# Shaping a nanobody against a bacterial LUD domain protein

The target, a bacterial LUD domain-containing protein: MVDQYQKNLTPEQNIEIRRQELLVDLFFTGANAVTEDGQLVNLDGTGNRVAALTFGPKNVIVLVGRNKVTPDLEAAMVRVKNFAAPANAIRLQKQTPCAKTAYCEECSGPGRICNTWTITEKSNPKGRIKVILINQDLGL

The starting nanobody: DVQLQASGGGSVQAGGSLRLSCVASQNIFSFLFMGWYRQVPGSQRERVALINSAETYYAGSVEGRFTISRDNAKNSIYLQMNNLKPEDSAVYYCRATNLDSYWGQGTQVTVSS

Predicted starting complex, target first:
């Protein structure tokens, strides 16, 4: 008997799953950059990742590759906006200007994936967020 | 709470060497960064060296002369300071961070010309 219950989720089902992830005991995520002062920098499109990092899950583990370390916030924001975001737009086959030029052109179209910045400087409560650096390049 | 104990400061003539140590009250593998900072009176604390699980980072003024290292079994980091100059004189502090930051007490380094 062929399993016919495998199916793609609708957009509405995907949104509901992301909402439910705010109530989990443990949430895993990445970061777009980490400063040498230990600040986490994220730029999110849908906002579910930065929401879960900010509030909801009882514990958050952030996995970052060594390629994500930057000297300060300014360098972090430059890296994210001018390298990681255009590279992700290309990977996701978006119709943004940066997907065509490989540079951020500060677009405002419906395909934009760089909608919400967060800078996380401290875990509250203490120990809720734990950052793990992986000794290799991970993601963009 | 994490406690950091820095030691190894002292007086040395220019061109000399010192080795600083910082011992943590817990395992250090859980920290994102550990490092050394220094401060002269009237100035802000400046970052000297950092180490994580993958790489080391240095201020330009000390690169090639200072080496940071870690020993997870001893819950310690070290700063080997070679070819010391009078401008390296400062109070040196160790720091550990994983979003929360913890500082050691300072250890004085004095380099005479």
């Amino acid at each position: 008997m062929v399993d016919q219950y495998q199916k793609n989720l609708t957009p509405e089902q995907n949104i509901e799953i992301r909402r439910q992830e705010l109530l989990v005991d443990l949430f895993f995520t990445g970061a777009n950059a980490v400063t040498e002062d230990g600040q986490l920098v994220n730029l999110d499109g849908t906002g579910n990742r930065v929401a879960a990092l900010t509030f909801g899950p009882k514990n958050v583990i952030v996995l970052v590759g060594r390629n994500k370390v930057t000297p300060d916030l300014e360098a972090a924001m430059v890296r994210v906006k001018n390298f990681a975001a255009p590279a992700n737009a290309i990977r996701l086959q978006k119709q943004t200007p940066c997907a065509k030029t490989a540079y951020c052109e500060e677009c405002s179209g419906p395909g934009r994936i760089c909608n919400t910045w967060t800078i996380t400087e401290k875990s509250n409560p203490k120990g809720r967020i734990k950052v793990i650096l992986i000794n290799q390049d991970l993601g963009l | 709470d994490v406690q950091l104990q820095a030691s190894g400061g002292g007086s040395v003539q220019a061109g000399g060497s010192l080795r600083l140590s910082c011992v943590a009250s817990q395992n250090i593998f859980s920290f994102l960064f550990m490092g050394w900072y220094r401060q002269v009176p009237g100035s802000q604390r400046e970052r000297v060296a950092l180490i994580n699980s993958a790489e080391t980072y240095y201020a330009g003024s000390v690169e090639g002369r200072f080496t940071i290292s870690r020993d997870n079994a001893k819950n310690s980091i070290y700063l080997q300071m070679n070819n010391l100059k009078p401008e390296d004189s400062a109070v040196y502090y160790c720091r550990a961070t994983n979003l929360d930051s913890y500082w050691g007490q300072g250890t004085q380094v004095t380099v005479s010309s």

The site combines strand residues of the target, including Val131 and Leu133, with loops bearing Glu36, Asp37, Arg66, Lys126 and Asn135. Numbering is sequential along each chain, not by an antibody scheme. All structures and effects on binding here come from computation, not experiment. Each round is compared with the current lead, initially the starting nanobody.

## The strand surface and neighbouring loops

Problem: How does L99N in CDR3 affect the predicted favourability of binding?

Solution: It goes down. The binder's Leu99 nestles against target Leu40, Thr120, Lys122, Ser123, Ile129 and Val131. With asparagine, no reliable binding geometry emerges, probably because a polar amide suits this largely greasy patch poorly.

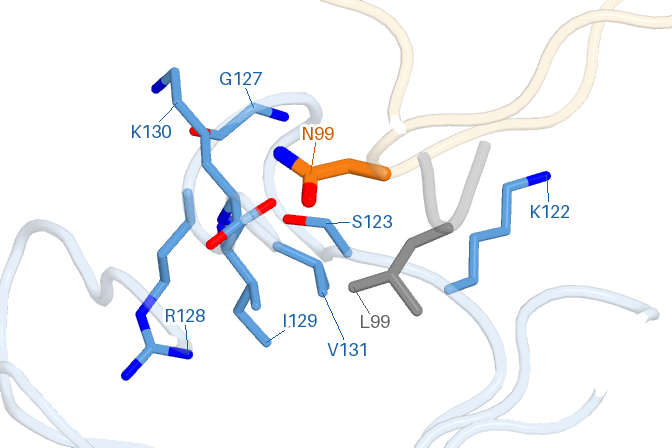
L99N laid onto the earlier pose near Lys122, Ile129 and Val131, with the old side chain gray, the new one orange and target residues blue. The close-ups each come from a single predicted structure, whose polar contacts are dashed; the description keeps to bonds found in a majority of the models.

Problem: I need a binder at least as good as the current lead. Does L50M in CDR2 clear that bar?

Solution: No, it is predicted to fall short. Leu50 rests on target Glu36, whereas the methionine variant's placement is uncertain. A compact, branched side chain may fit better than a flexible one.

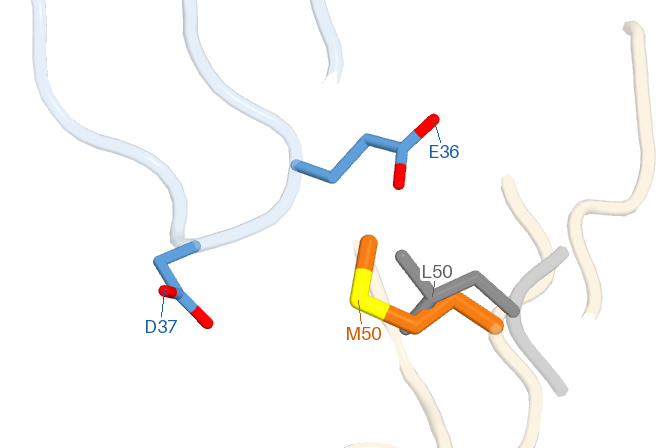
L50M beside target Glu36 and Asp37.

Problem: Would D100R in CDR3 outcompete the current lead for the target?

Solution: No, it is expected to lose. Asp100 lies against target Lys126, and the arginine variant finds no dependable pose. Placing a positive charge beside lysine plausibly causes repulsion.

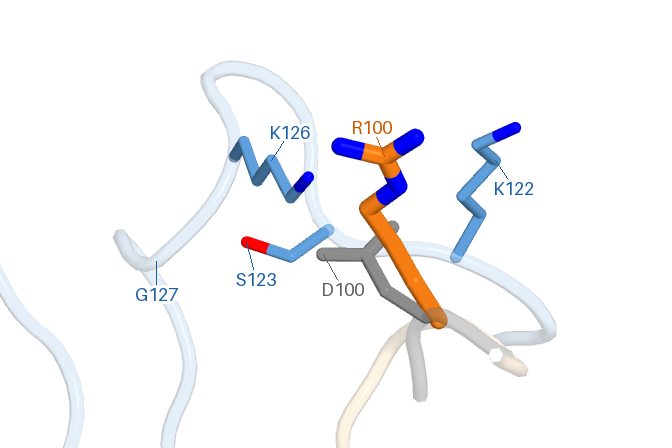
D100R laid onto the earlier pose near target Lys122 and Lys126.

Problem: What does F33Y in CDR1 do to the computed favourability of binding?

Solution: It lowers it. Phe33 sits against target Thr35, Glu36, Gly38 and Val69. The tyrosine variant cannot be placed with confidence, perhaps because its added hydroxyl lacks room or a partner.

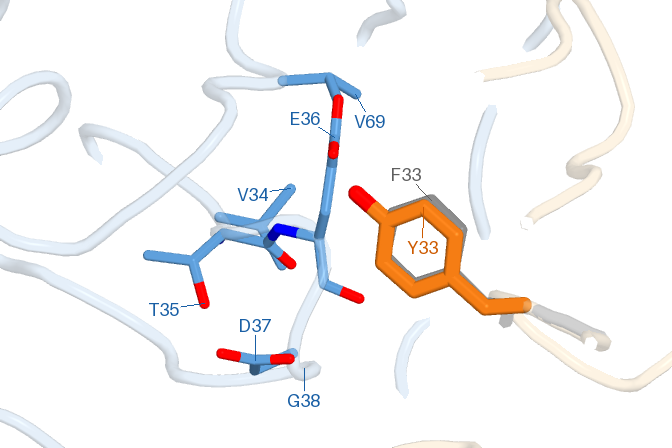
F33Y among target Thr35, Glu36, Gly38 and Val69.

Problem: Does N52Y in CDR2 at least match the current lead?

Solution: No, the prediction puts it behind. Asn52 leans on target Leu133, and tyrosine leaves the binding mode unresolved. The ring may be too bulky for this spot.

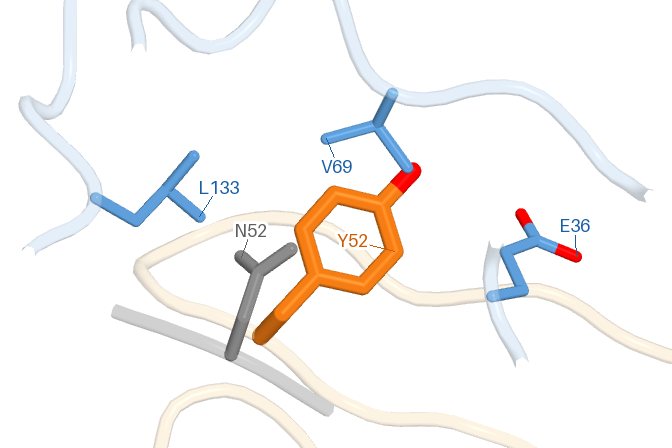
N52Y near target Val69 and Leu133.

## The basic residues Arg66 and Lys126

Problem: Would E55D in CDR2 win a contest with the current lead?

Solution: Yes, it is predicted to. Glu55 only grazes target Arg66, while Asp55 forms a salt bridge with it. The shorter side chain apparently positions the same charge better. E55D is carried forward.

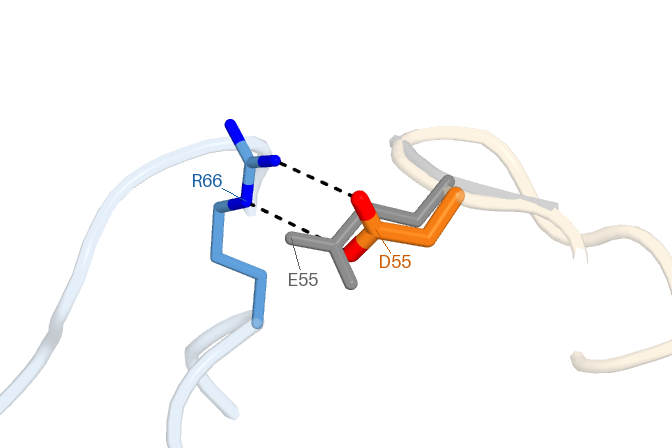
E55D beside target Arg66.

Problem: How does the modelled favourability of binding respond to D100E in CDR3?

Solution: It goes up. Glu100 lies against target Lys126 just as Asp100 does. Meanwhile, the binder's Leu99 loses target Thr120, and its Tyr102 stops packing against Lys126. These contacts do not explain the gain, though a longer acid might sit more comfortably near the lysine. D100E joins E55D in the current lead.

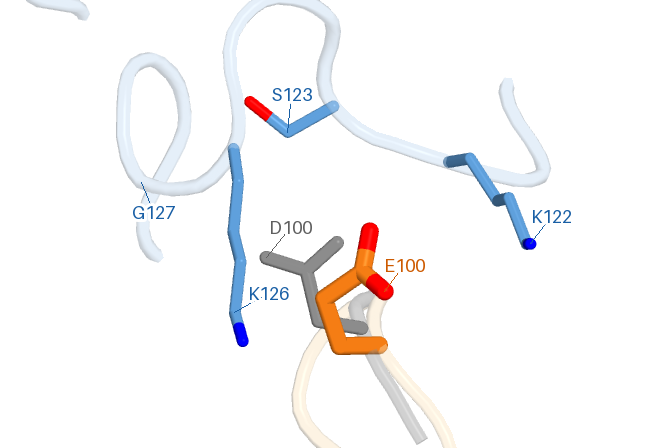
D100E near target Lys122, Ser123 and Lys126.

## The hydrophobic contacts

Problem: Does F33S in CDR1 meet the standard of the current lead?

Solution: No, it is predicted to fall far short. Serine removes the ring that covers target Thr35, Glu36, Gly38 and Val69, and no trustworthy pose results. Since tyrosine also loses, the site seems to favour a large, wholly nonpolar side chain.

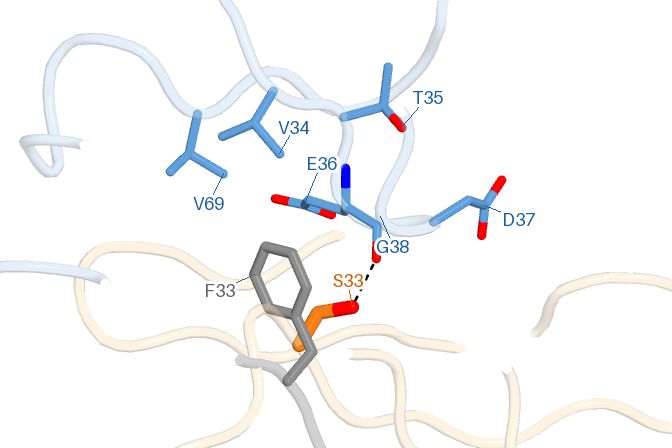
F33S near target Thr35, Glu36, Gly38 and Val69.

Problem: Would L99H in CDR3 beat the current lead to the target?

Solution: No, it is expected to lose heavily. Leu99 contacts target Leu40, Lys122, Ser123, Ile129 and Val131, while the histidine variant has no convincing placement. Like asparagine, histidine probably brings unwelcome polarity to this patch.

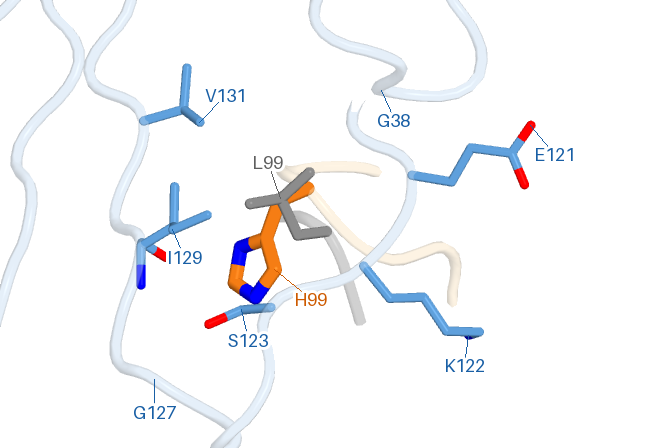
L99H near target Lys122, Ile129 and Val131.

Problem: How does N52I in CDR2 change the predicted favourability of binding?

Solution: It drops sharply. Although Asn52 touches the target's nonpolar Leu133, isoleucine leaves the complex poorly defined. Both hydrophobic replacements lose, suggesting that asparagine's compact, polar form matters, perhaps for the loop's shape.

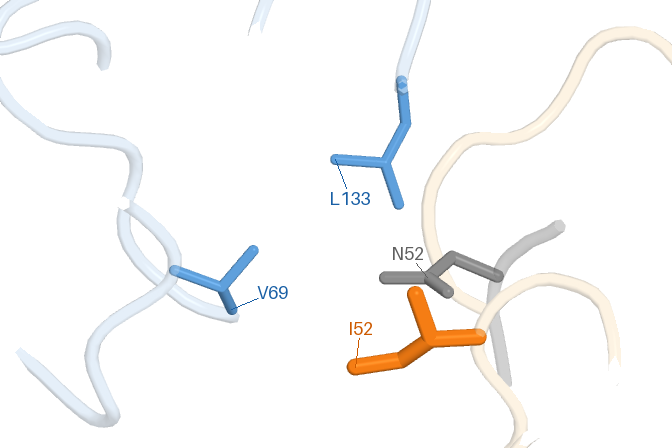
N52I beside target Val69 and Leu133.

Problem: Is L32I in CDR1 at least as good as the current lead?

Solution: No, it trails in the prediction. Leu32 spans target Val131 and Leu133, but Ile32 keeps only Val131. Branching closer to the backbone seems to cost the reach needed for both.

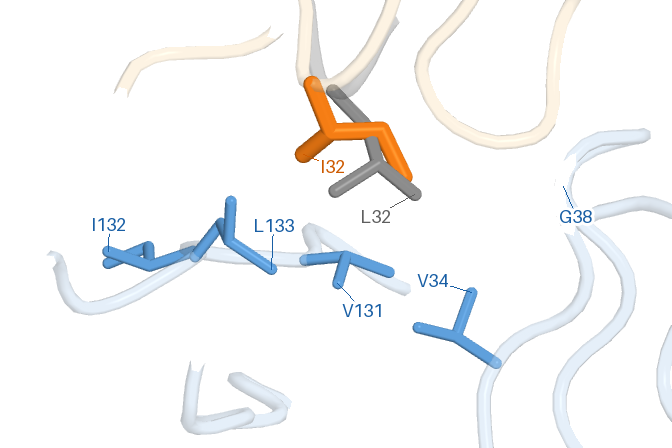
L32I near target Val131 and Leu133.

## The surface facing CDR2

Problem: Would S53N outcompete the current lead?

Solution: Probably not, as they are predicted to be evenly matched. The binder's Ser53 merely brushes target Leu133 and Asn135, and Asn53 does likewise. Neither side chain appears to contribute much, and serine stays.

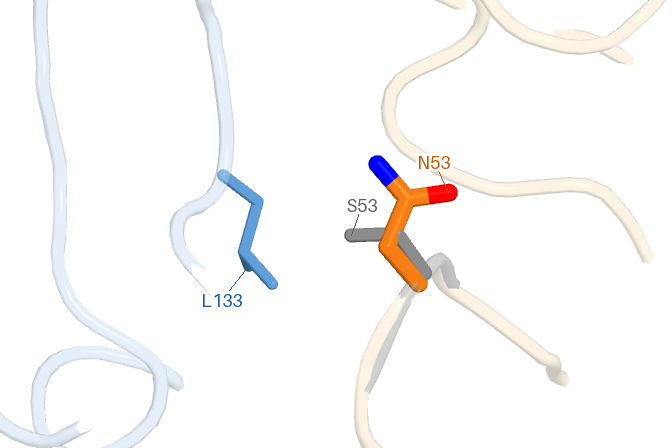
S53N beside target Leu133.

Problem: What happens to the computed favourability of binding with A54G?

Solution: It declines. The binder's Ala54 meets target Arg66 and Asn135, whereas Gly54 just skims Asn135. The binder's Phe33 also loses target Thr35. Removing the methyl group likely sacrifices packing and may loosen the loop.

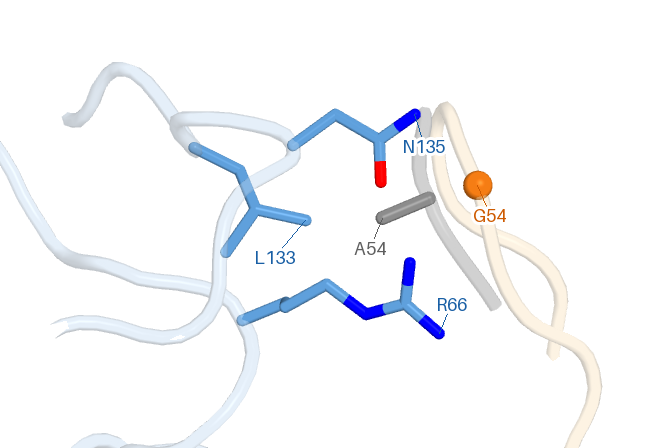
A54G near target Arg66, Leu133 and Asn135.

Problem: Does Y57N clear the bar set by the current lead?

Solution: No, it is predicted to miss by a wide margin. The binder's Tyr57 covers target Glu36 and Val69, while Asn57 offers only a hydrogen bond to Glu36. Also lost are the binder's Arg47 packing on Glu36, its Asp55 salt bridge to Arg66 and its Tyr102 hydrogen bond to Lys126. The ring seems to steady the wider interface.

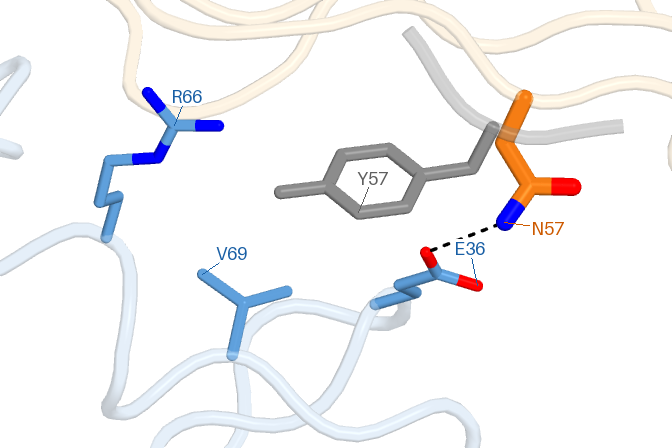
Y57N near target Glu36, Arg66 and Val69.

Problem: Would L50M, now combined with Asp55 and Glu100, outcompete the current lead?

Solution: No, it is again expected to lose. The binder's Leu50 presses against target Glu36, but Met50 hardly reaches it. This supports the idea that leucine's shape fits better.

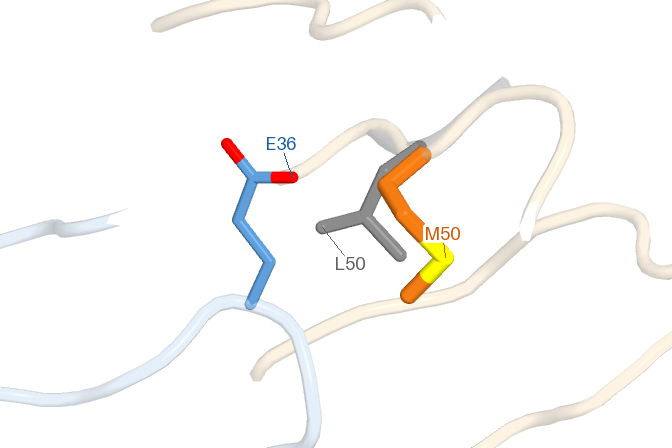
L50M beside target Glu36.

## The loops at Lys126 and Asn135

Problem: How does Y102S in CDR3 affect the modelled favourability of binding?

Solution: It goes down. Tyr102 hydrogen-bonds to target Lys126, whereas Ser102 makes no lasting contact with the target. Serine keeps a hydroxyl but is presumably too short to deliver it.

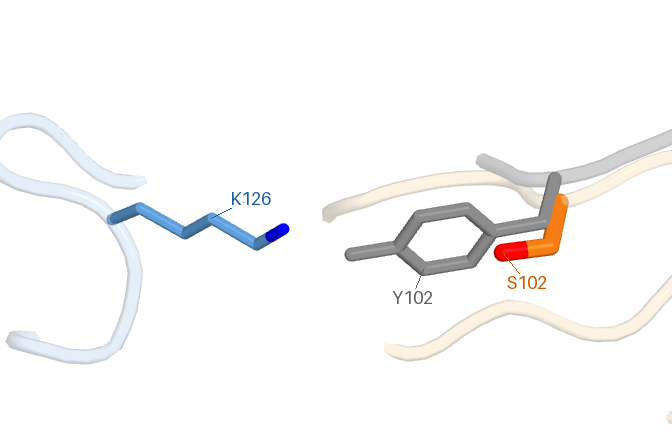
Y102S near target Lys126.

Problem: Does E100K in CDR3 hold level with the current lead?

Solution: No, it is predicted to fall far below. Glu100 rests against target Lys126, and the lysine variant has no well-defined pose. As with arginine, repulsion between like charges is the probable cause.

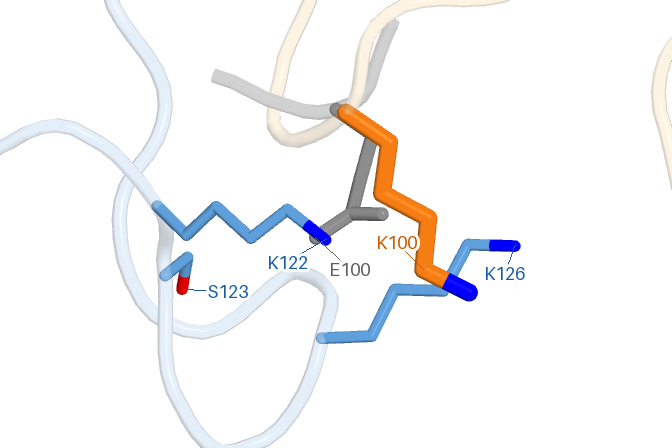
E100K laid onto the earlier pose near target Lys122 and Lys126.

Problem: Would A54Y in CDR2 outcompete the current lead?

Solution: Yes, it is expected to. Tyr54 keeps alanine's contacts with target Arg66 and Asn135, extends onto Leu133 and Ile134, and hydrogen-bonds to the backbone of Leu133 and Asn135. Together with the glycine result, this suggests space that rewards filling. A54Y is kept.

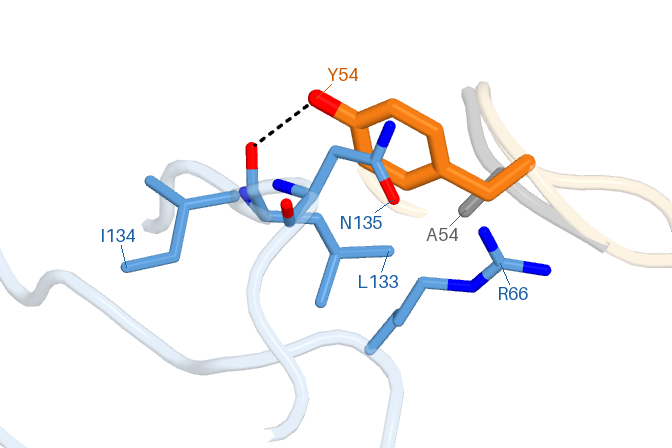
A54Y among target Arg66, Leu133, Ile134 and Asn135.

## What the target wants

The best design carries A54Y+E55D+D100E. It is predicted to bind far better than the starting nanobody, with moderate confidence in the modelled interface.

Its sequence: DVQLQASGGGSVQAGGSLRLSCVASQNIFSFLFMGWYRQVPGSQRERVALINSYDTYYAGSVEGRFTISRDNAKNSIYLQMNNLKPEDSAVYYCRATNLESYWGQGTQVTVSS

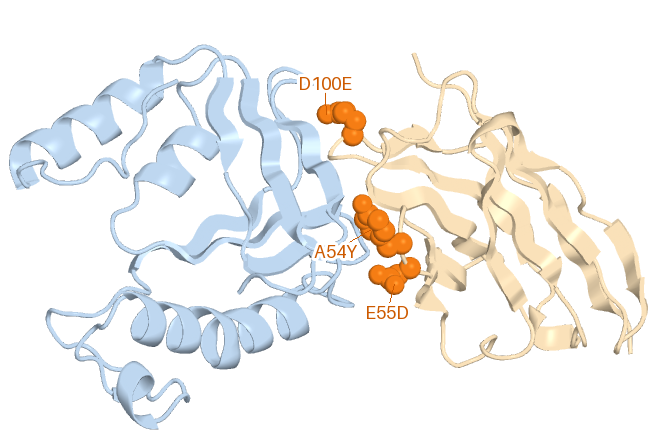
The final complex, with the target pale blue, the binder pale orange and side chains that differ from the start as orange spheres.

The predictions favour well-fitted nonpolar side chains on the binder: Leu99 against target Leu40, Ile129 and Val131, Leu32 across Val131 and Leu133, and Phe33 and Leu50 near Glu36. Tyrosine is preferred at binder position 57 for packing, at 102 for reaching target Lys126, and at 54 for both packing and backbone hydrogen bonds.

They also favour acids facing the target's basic residues, with length chosen for each: Asp55 for Arg66 and Glu100 near Lys126. Binder position 52 does best as asparagine, while 53 accepts serine or asparagine. The framework's Asp1 and Arg47 form modelled salt bridges, to target Lys126 and to Glu36 and Asp37 respectively, but their importance is untested.

The predictions argue against positive charge at binder position 100, polar groups at 33 or 99, hydrophobic bulk at 52, and small side chains at 54, 57 or 102. Even mild swaps such as L32I and L50M are disfavoured, so shape appears to matter alongside chemical class.